Nanobody replacements at the surface of MLP328

The target was MLP-like protein 328 (MLP328) from Arabidopsis thaliana: MATSGTYVTEVPLKGSAEKHYKRWRSENHLFPDAIGHHIQGVTIHDGEWDSHGAIKIWNYTCDGKPEVFKERREIDDENMAVTFRGLEGHVMEQLKVYDVIFQFIQKSPDDIICKITMIWEKQNDDMPEPSNYMKFVKSLAADMDDHVLKA

The starting binder was a nanobody (VHH): AVQLQASGGGFVQPGGSLRLSCAASGFTFSDYAMGWFRQAPGKEREFVSAISWSGDSTYYADSVKGRFTISRDNSKNTVYLQMNSLRAEDTATYYCAADEWITYSSPKEYDYWGQGTQVTVSS

Predicted structure:
């Protein structure tokens, strides 16, 4: 009975797909300094910063509300894609499935896109669809853009 | 006012082709993802295809992959669905829709919907 679905969008970014991918793949410890009004902390629960299968905990603010999110990531270097699979957190009170894929695609020498795919299933039919979380992750990718270029 | 005007439907024999068009007005077309859905009588509306705002990402229901092609022309505010190798089970009213991002594989209310165009595939 529970509703599920997939959201997909693209965020235009500048520079190198490889550098943007590295930030999301391996350098999440830089997020609080770069986009601290969104992300206040990222910590390793299991594994290393750059490990496939690592588990990380995110402290963030979405719609003015502090939240926590625990994810296990999957790394796909061939496609420059990282998947965050939801394990625990505020979002998991509403969703039984919450997986977010960030893929970085070089379109021209200085133009890239971040393709964001969100795969979700509600805990039950009374829960809202996760459109606010989709807006949030779009803003993370967009706001990180300048900070990757500067590094 | 937002309008999505679908056209190009009709009667066609199995194996034939049709091209649907959906002309959009009343919003910034180039900011929106576009989708095609269909509904046969007595059945729920189902996803057919979607295309991102840039046109770079396209998605298809398994039942239409390899036969249908979605495209868009942002200069004409129009999304298209080229339907080849049509089958009787493709008979439905086809609707275009617009939203901030692509939604597929599960229901979501798109922000805007068109009135639809009838496609009938019969020998």
């Amino acid at each position: 009975m529970a509703t599920s679905g997939t959201y997909v969008t693209e965020v235009p970014l500048k520079g190198s797909a490889e550098k943007h991918y590295k930030r999301w793949r391996s350098e999440n410890h830089l997020f609080p300094d770069a986009i601290g009004h969104h992300i206040q902390g990222v910590t390793i629960h299991d594994g290393e910063w750059d490990s496939h299968g690592a588990i990380k905990i995110w402290n963030y603010t979405c719609d003015g509300k502090p939240e926590v999110f625990k994810e296990r990531r999957e790394i796909d270097d061939e496609n420059m894609a990282v998947t965050f699979r939801g394990l625990e957190g505020h979002v998991m009170e509403q969703l039984k499935v919450y997986d977010v894929i960030f893929q970085f695609i070089q379109k021209s020498p200085d133009d890239i896109i971040c393709k964001i795919t969100m795969i979700w299933e509600k805990q039950n039919d009374d829960m809202p669809e996760p459109s606010n979380y989709m807006k949030f992750v779009k803003s993370l990718a967009a706001d990180m853009d300048d900070h990757v270029l500067k590094a | 006012a937002v309008q999505l005007q679908a056209s190009g439907g009709g009667f066609v024999q199995p194996g034939g082709s049709l091209r649907l068009s959906c002309a959009a007005s009343g919003f910034t077309f180039s900011d929106y993802a576009m989708g095609w859905f269909r509904q046969a009588p007595g059945k729920e509306r189902e996803f057919v295809s979607a295309i991102s705002w840039s046109g770079d990402s396209t998605y298809y229901a398994d039942s239409v992959k390899g036969r249908f092609t979605i495209s868009r022309d942002n200069s004409k505010n129009t999304v298209y669905l080229q339907m080849n190798s049509l089958r009787a089970e493709d008979t439905a009213t086809y609707y275009c829709a617009a939203d901030e991002w692509i939604t597929y594989s599960s229901p979501k209310e798109y922000d805007y919907w068109g009135q639809g165009t009838q496609v009938t595939v019969s020998s």

The site comprised a strand near the target's N terminus, neighbouring strands and a helix. Numbering is sequential along each chain, with no antibody scheme, and residues belong to the binder unless marked as the target's. All structures and binding effects here were computed, and none was measured.

In the starting design, S52, W53, S54 and S57 of CDR2 hydrogen-bonded to target E10, while D56 and Y59 reached target K107 and K115, respectively. In CDR3, the backbones of I102 and Y104 paired with target V8 and T6. W101 lay against target Y7 and T9 on the strand and target S131, M134, K135 and K138 on the helix.

Mutant 1, S105D with S106T, appeared to compromise predicted binding. Both CDR3 serines had only grazed the target. D105 now hydrogen-bonded to target T6, and T106 to the backbone of target S4. The new bonds may not have repaid the cost of stripping water from a charged aspartate.

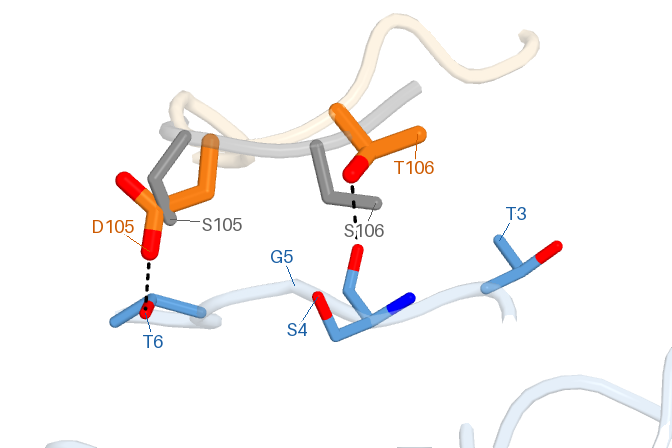
S105D and S106T beside target T3, S4, G5 and T6, with old side chains gray, new ones orange and target residues blue. In every panel, a dashed line is a polar contact in that particular model; the discussion ignores those that don't recur across predictions.

Mutant 2, D99E with S106T, would be expected to bind about as tightly as the running best. Neither acid at 99 held a steady contact, and T106 only brushed target T3 and E129. S105 settled against target G5 without evident benefit.

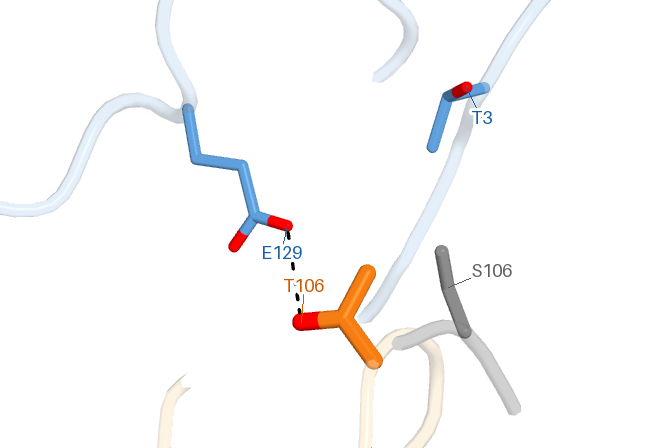
S106T near target T3 and E129, with the old binder laid onto the new pose.

With T103R and E109Q introduced in mutant 3, predicted affinity held steady. R103 kept the threonine's contact with target Y7 and added hydrogen bonds to target Y7 and S131 and a salt bridge to target E129, which Q109 also touched. These contacts did not explain the lack of gain.

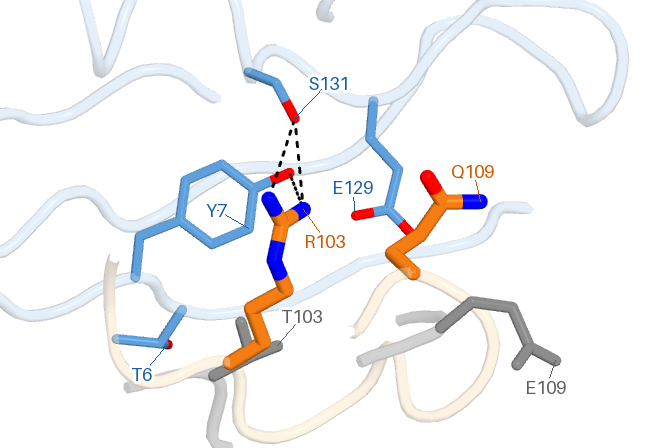
T103R and E109Q with target Y7, E129 and S131.

Modelled binding after D31E, W101Y and S106T, in mutant 4, probably moved downward. Tyrosine kept the tryptophan's contacts with target Y7, T9 and M134 but lost target S131, K135 and K138, suggesting that the smaller ring covered too little of the helix. T106 met target A2, and position 31 stayed out of contact.

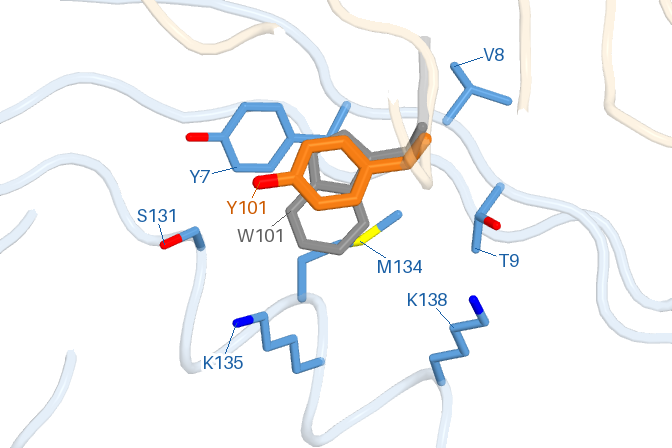
W101Y among target Y7, T9, S131, M134, K135 and K138.

Mutant 5, W101Y alone, appeared to compromise predicted binding severely. The binder could no longer be placed reliably, which suggested that the broad indole spanning strand and helix was an anchor. Why mutant 4 suffered less was unclear.

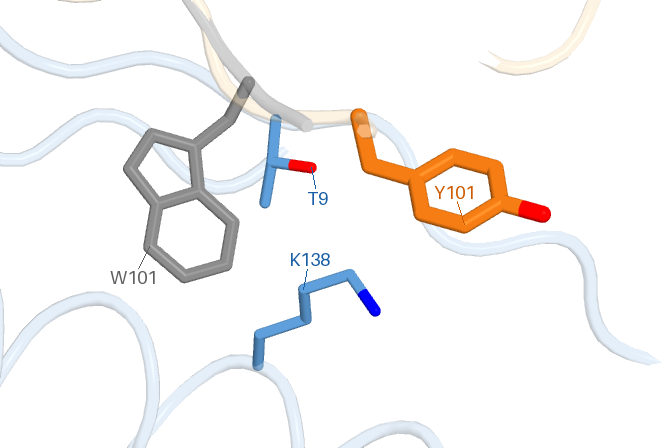
W101Y near target T9 and K138, with the old binder laid onto the new pose.

Mutant 6, with S57T, Y104L and E109Q, would be expected to bind more tightly, and it became the running best. T57 preserved the hydrogen bond to target E10, and L104 the backbone pairing and packing with target T6. Q109 gained contact with target E129, where a neutral amide might sit more easily than an acid, although mutant 3 had carried it without benefit.

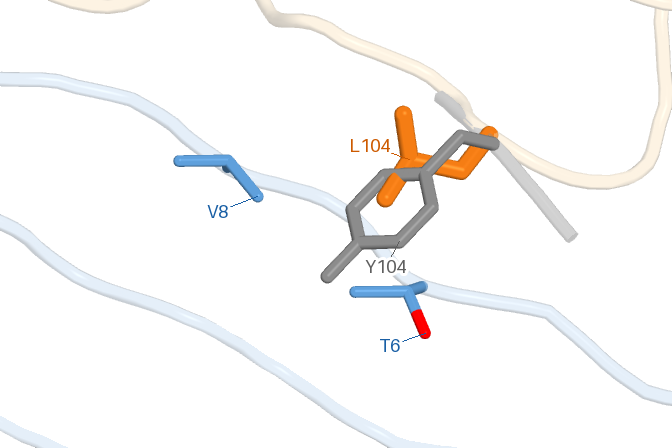
Y104L beside target T6 and V8.

With W101Y, K108R and Q109R introduced in mutant 7, predicted affinity fell sharply. K108 had skimmed target M1 and Q109 had rested on target E129, but no dependable structure emerged to show new contacts. Given mutant 5, losing the tryptophan was probably enough.

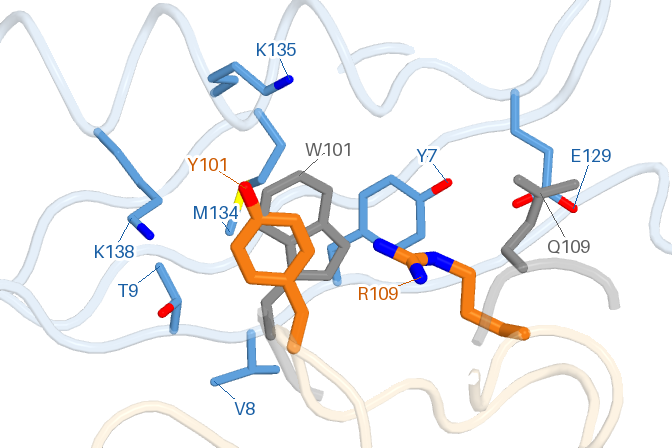
W101Y and Q109R with target Y7, T9, E129, M134, K135 and K138.

Modelled binding after T57S, L104Y and S106T, in mutant 8, moved neither up nor down. The restored serine and tyrosine held the same bonds to target E10 and T6, and position 106 remained marginal. This hinted that the retained Q109 had helped mutant 6, though the added T106 blurred the comparison.

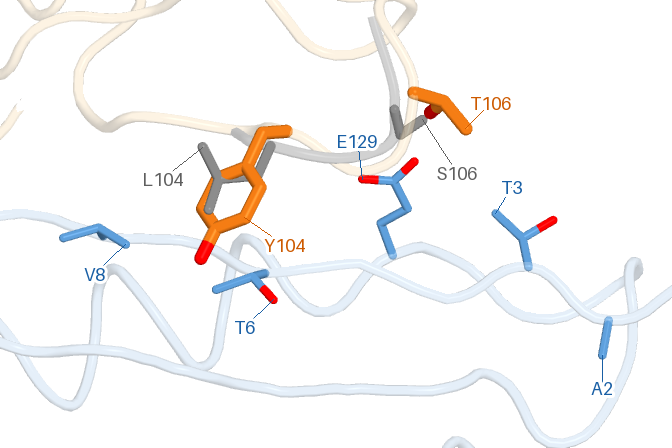
L104Y and S106T with target A2, T3, T6, V8 and E129.

Mutant 10's parent was still mutant 6, as was that of mutant 9, whose S54W, E100A and W101V appeared to compromise predicted binding greatly. Its position on the target was uncertain. The replacements removed a hydroxyl bonded to target E10, an acid lying loosely near target K135 and K138, and the indole, so the damage could not be apportioned.

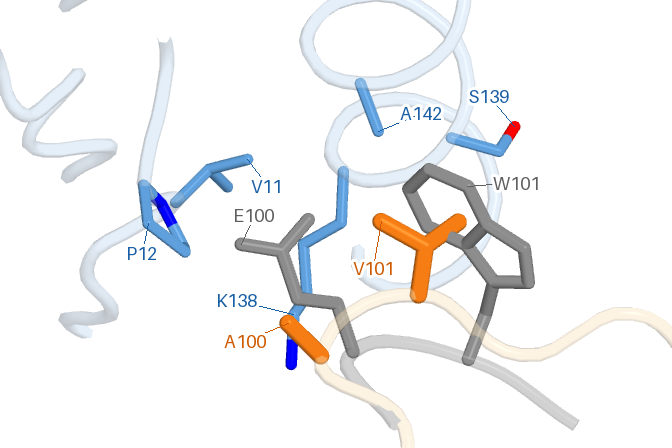
W101V and E100A near target V11, P12, K138, S139 and A142, with the old binder laid onto the new pose.

Mutant 10, with T57S, L104Y, S105G, S106T and Q109E, would be expected to bind more tightly. It became the running best, differing from the start only by S105G and S106T. Glycine gave up the serine's hydrogen bond to target S4, but T106, previously a marginal position, now bonded to that residue's backbone. Y104 also reached target V8, S57 still held target E10, and E109 left target E129. Glycine's flexibility may have let the loop pair further along the strand, since T106 had brought no gain beside serine or aspartate.

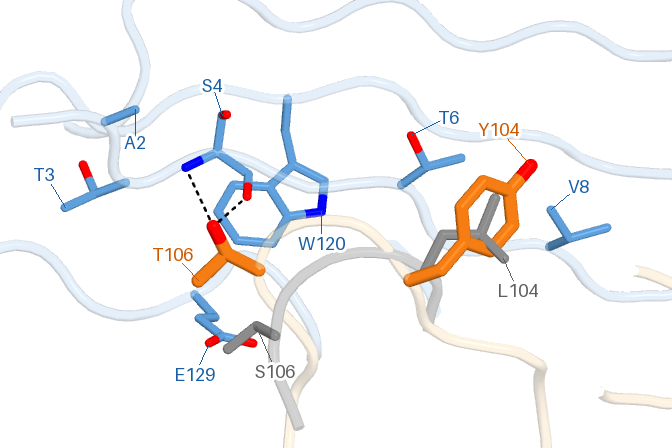
S106T and L104Y with target S4, T6, V8, W120 and E129.

With S54T, T103R and Y104L introduced in mutant 11, predicted affinity rose, and all three were carried forward. T54 kept the hydrogen bond to target E10 and added packing, plausibly through its methyl group. R103 added a hydrogen bond to target Y7 and a salt bridge to target E129. L104 held target T6 but lost target V8, and the backbone pairing of T106 with target S4 lapsed. R103 had brought no gain in mutant 3, so any benefit may have depended on its surroundings.

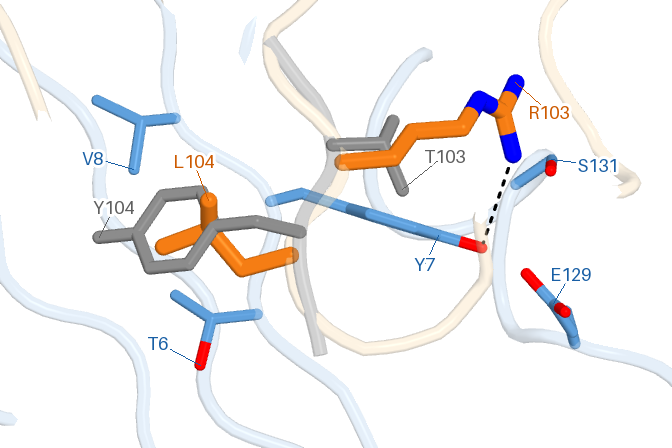
T103R and Y104L with target T6, Y7, V8, E129 and S131.

Modelled binding after T54S, L104Y and G105S, in mutant 12, moved steeply downward. S54 lost the packing against target E10, Y104 kept the pairing with target T6, and S105 made only glancing contacts. These small shifts did not explain so large a drop, though losing glycine's backbone freedom may have contributed.

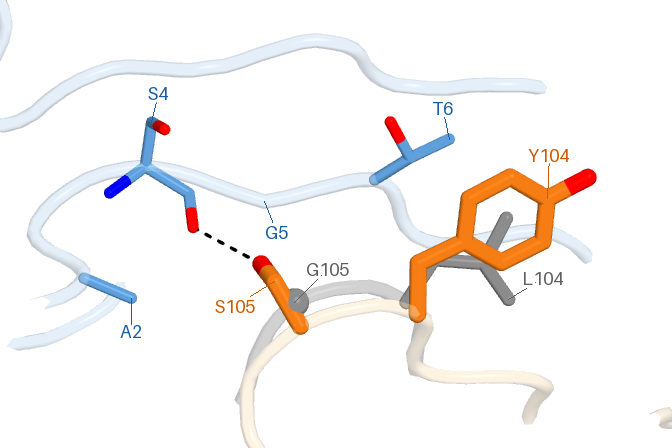
L104Y and G105S beside target A2, S4, G5 and T6.

Mutant 13, R103S with E109K, appeared to compromise predicted binding. Serine still touched target Y7 but lost the hydrogen bond to it and the salt bridge to target E129. E109K removed an acid from beside target E129, yet the lysine lay against target Y7 and formed no substitute bridge. The arginine's reach and charge therefore seemed useful here.

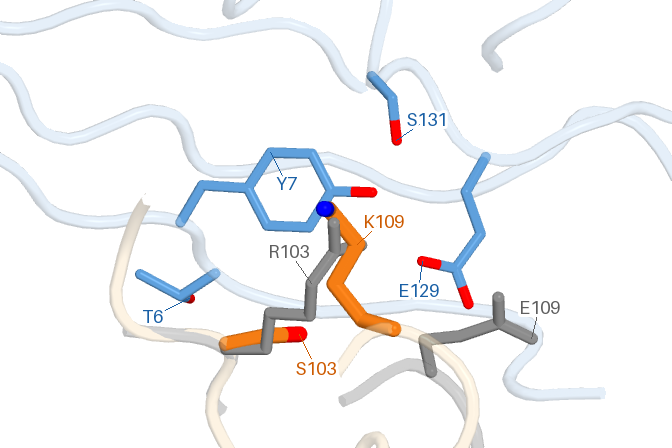
R103S and E109K with target Y7, E129 and S131.

Mutant 14, with G35A, S57T and L104F, would be expected to bind slightly more tightly, and it became the running best. T57 added a hydrogen bond from its backbone to target E10, while F104 engaged target T6 as leucine had. Position 35 in CDR1 stayed out of contact, and R103 lost its hydrogen bond to target Y7. The small gain could not be assigned to one replacement.

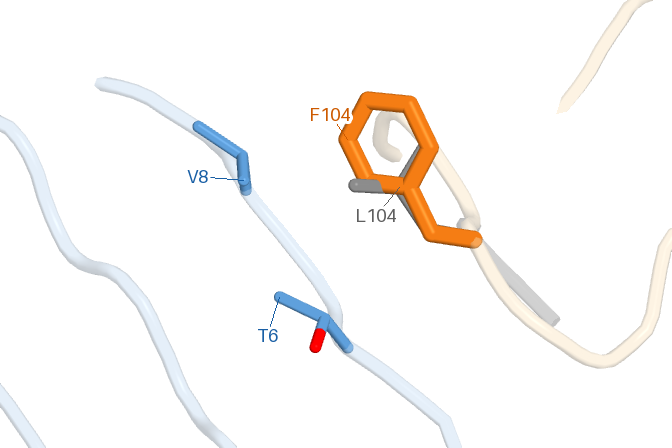
L104F beside target T6 and V8.

With T54S and F104L introduced in mutant 15, predicted affinity fell. Both positions kept their hydrogen bonds but lost their packing, against target E10 and T6 respectively. The smaller side chains may have fitted less snugly, and Y59 also lost its bond to target K115.

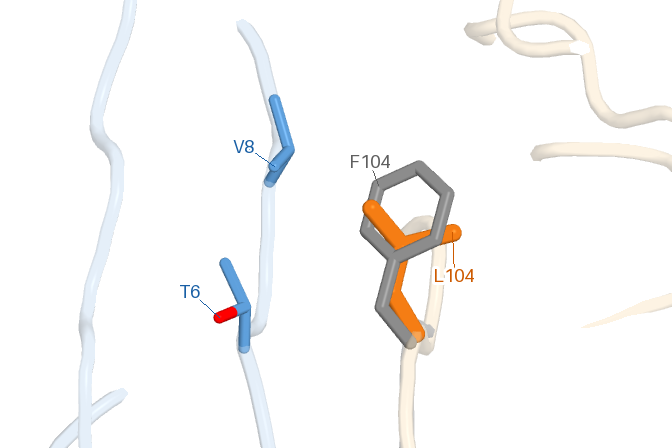
F104L beside target T6 and V8.

Modelled binding after D31E and F104L, in mutant 16, stayed about level. Position 31 in CDR1 again made no lasting contact, and leucine preserved both the pairing and the packing with target T6. Elsewhere, Y59 lost its hydrogen bond to target K115 while R103 regained its bond to target Y7.

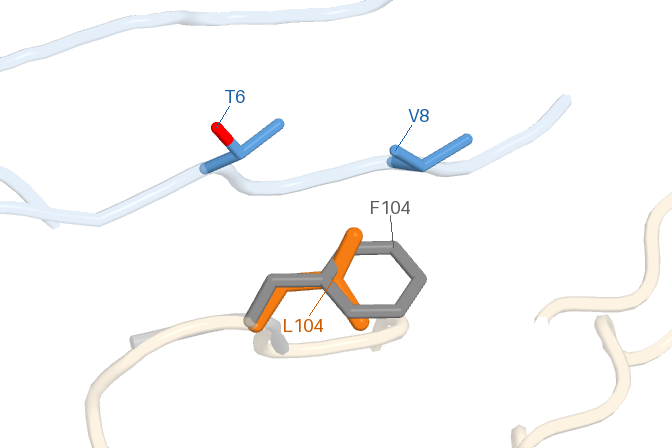
F104L with target T6 and V8.

Mutant 17, W101V with R103I, appeared to compromise predicted binding severely, and the binder shifted on the target. V101 made backbone hydrogen bonds to target T9 and K138 but, of the tryptophan's packing partners, kept only target K135. I103 lay along target V8, T9 and E10, with no salt bridge to target E129. S52 and W53 lost their bonds to target E10, suggesting that the disturbance in CDR3 had spread to CDR2.

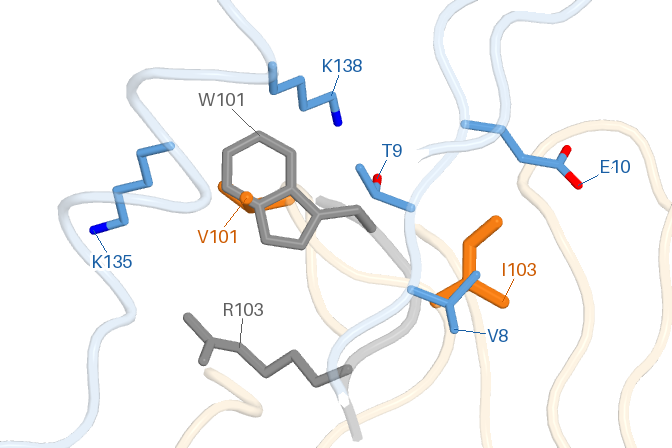
W101V and R103I with target V8, T9, E10, K135 and K138, the old binder laid onto the new pose.

Mutant 18, F104L alone, would be expected to bind more weakly than the running best. The contacts with target T6 persisted, but T57 lost its backbone bond to target E10 and Y59 its bond to target K115. Phenylalanine may have helped seat the binder. However, mutant 16 lost the same bonds without penalty, so the contacts did not settle the cause.

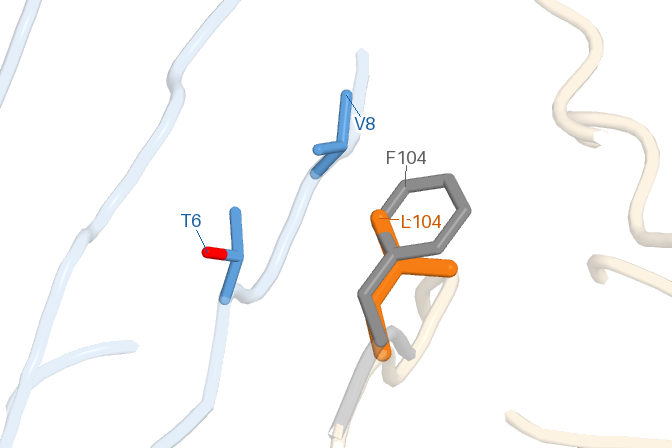
F104L next to target T6 and V8.

The best design overall was mutant 14: AVQLQASGGGFVQPGGSLRLSCAASGFTFSDYAMAWFRQAPGKEREFVSAISWTGDTTYYADSVKGRFTISRDNSKNTVYLQMNSLRAEDTATYYCAADEWIRFGTPKEYDYWGQGTQVTVSS

It carried G35A, S54T, S57T, T103R, Y104F, S105G and S106T. Its interface was modelled with confidence, and it was predicted to bind far better than the start.

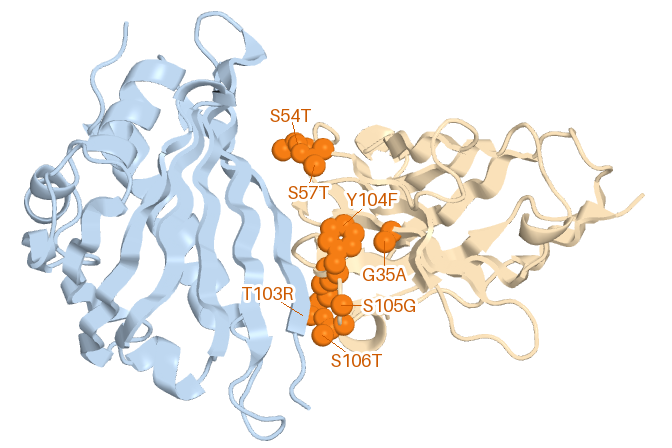
The whole final complex, with the target pale blue, the binder pale orange and side chains that differ from the start as orange spheres.

Above all, the predictions favored tryptophan at 101, spanning target Y7 and the helix from target S131 to K138, with the backbones of 102 and 104 paired to target V8 and T6. Around target E10 they favored small hydroxyl side chains at 52, 54 and 57, with threonine at the latter two in the best design. Glycine at 105 beside threonine at 106, and arginine at 103 reaching target E129, were favored in combination, though none was tested alone. Position 104 accepted tyrosine, leucine or phenylalanine, with some preference for phenylalanine over leucine in the final setting. The clearest thing to avoid was a smaller side chain at 101. Mutants with aspartate or a restored serine at 105, or that gave up R103, also fared worse, and extra polar contacts alone did not guarantee better predicted binding.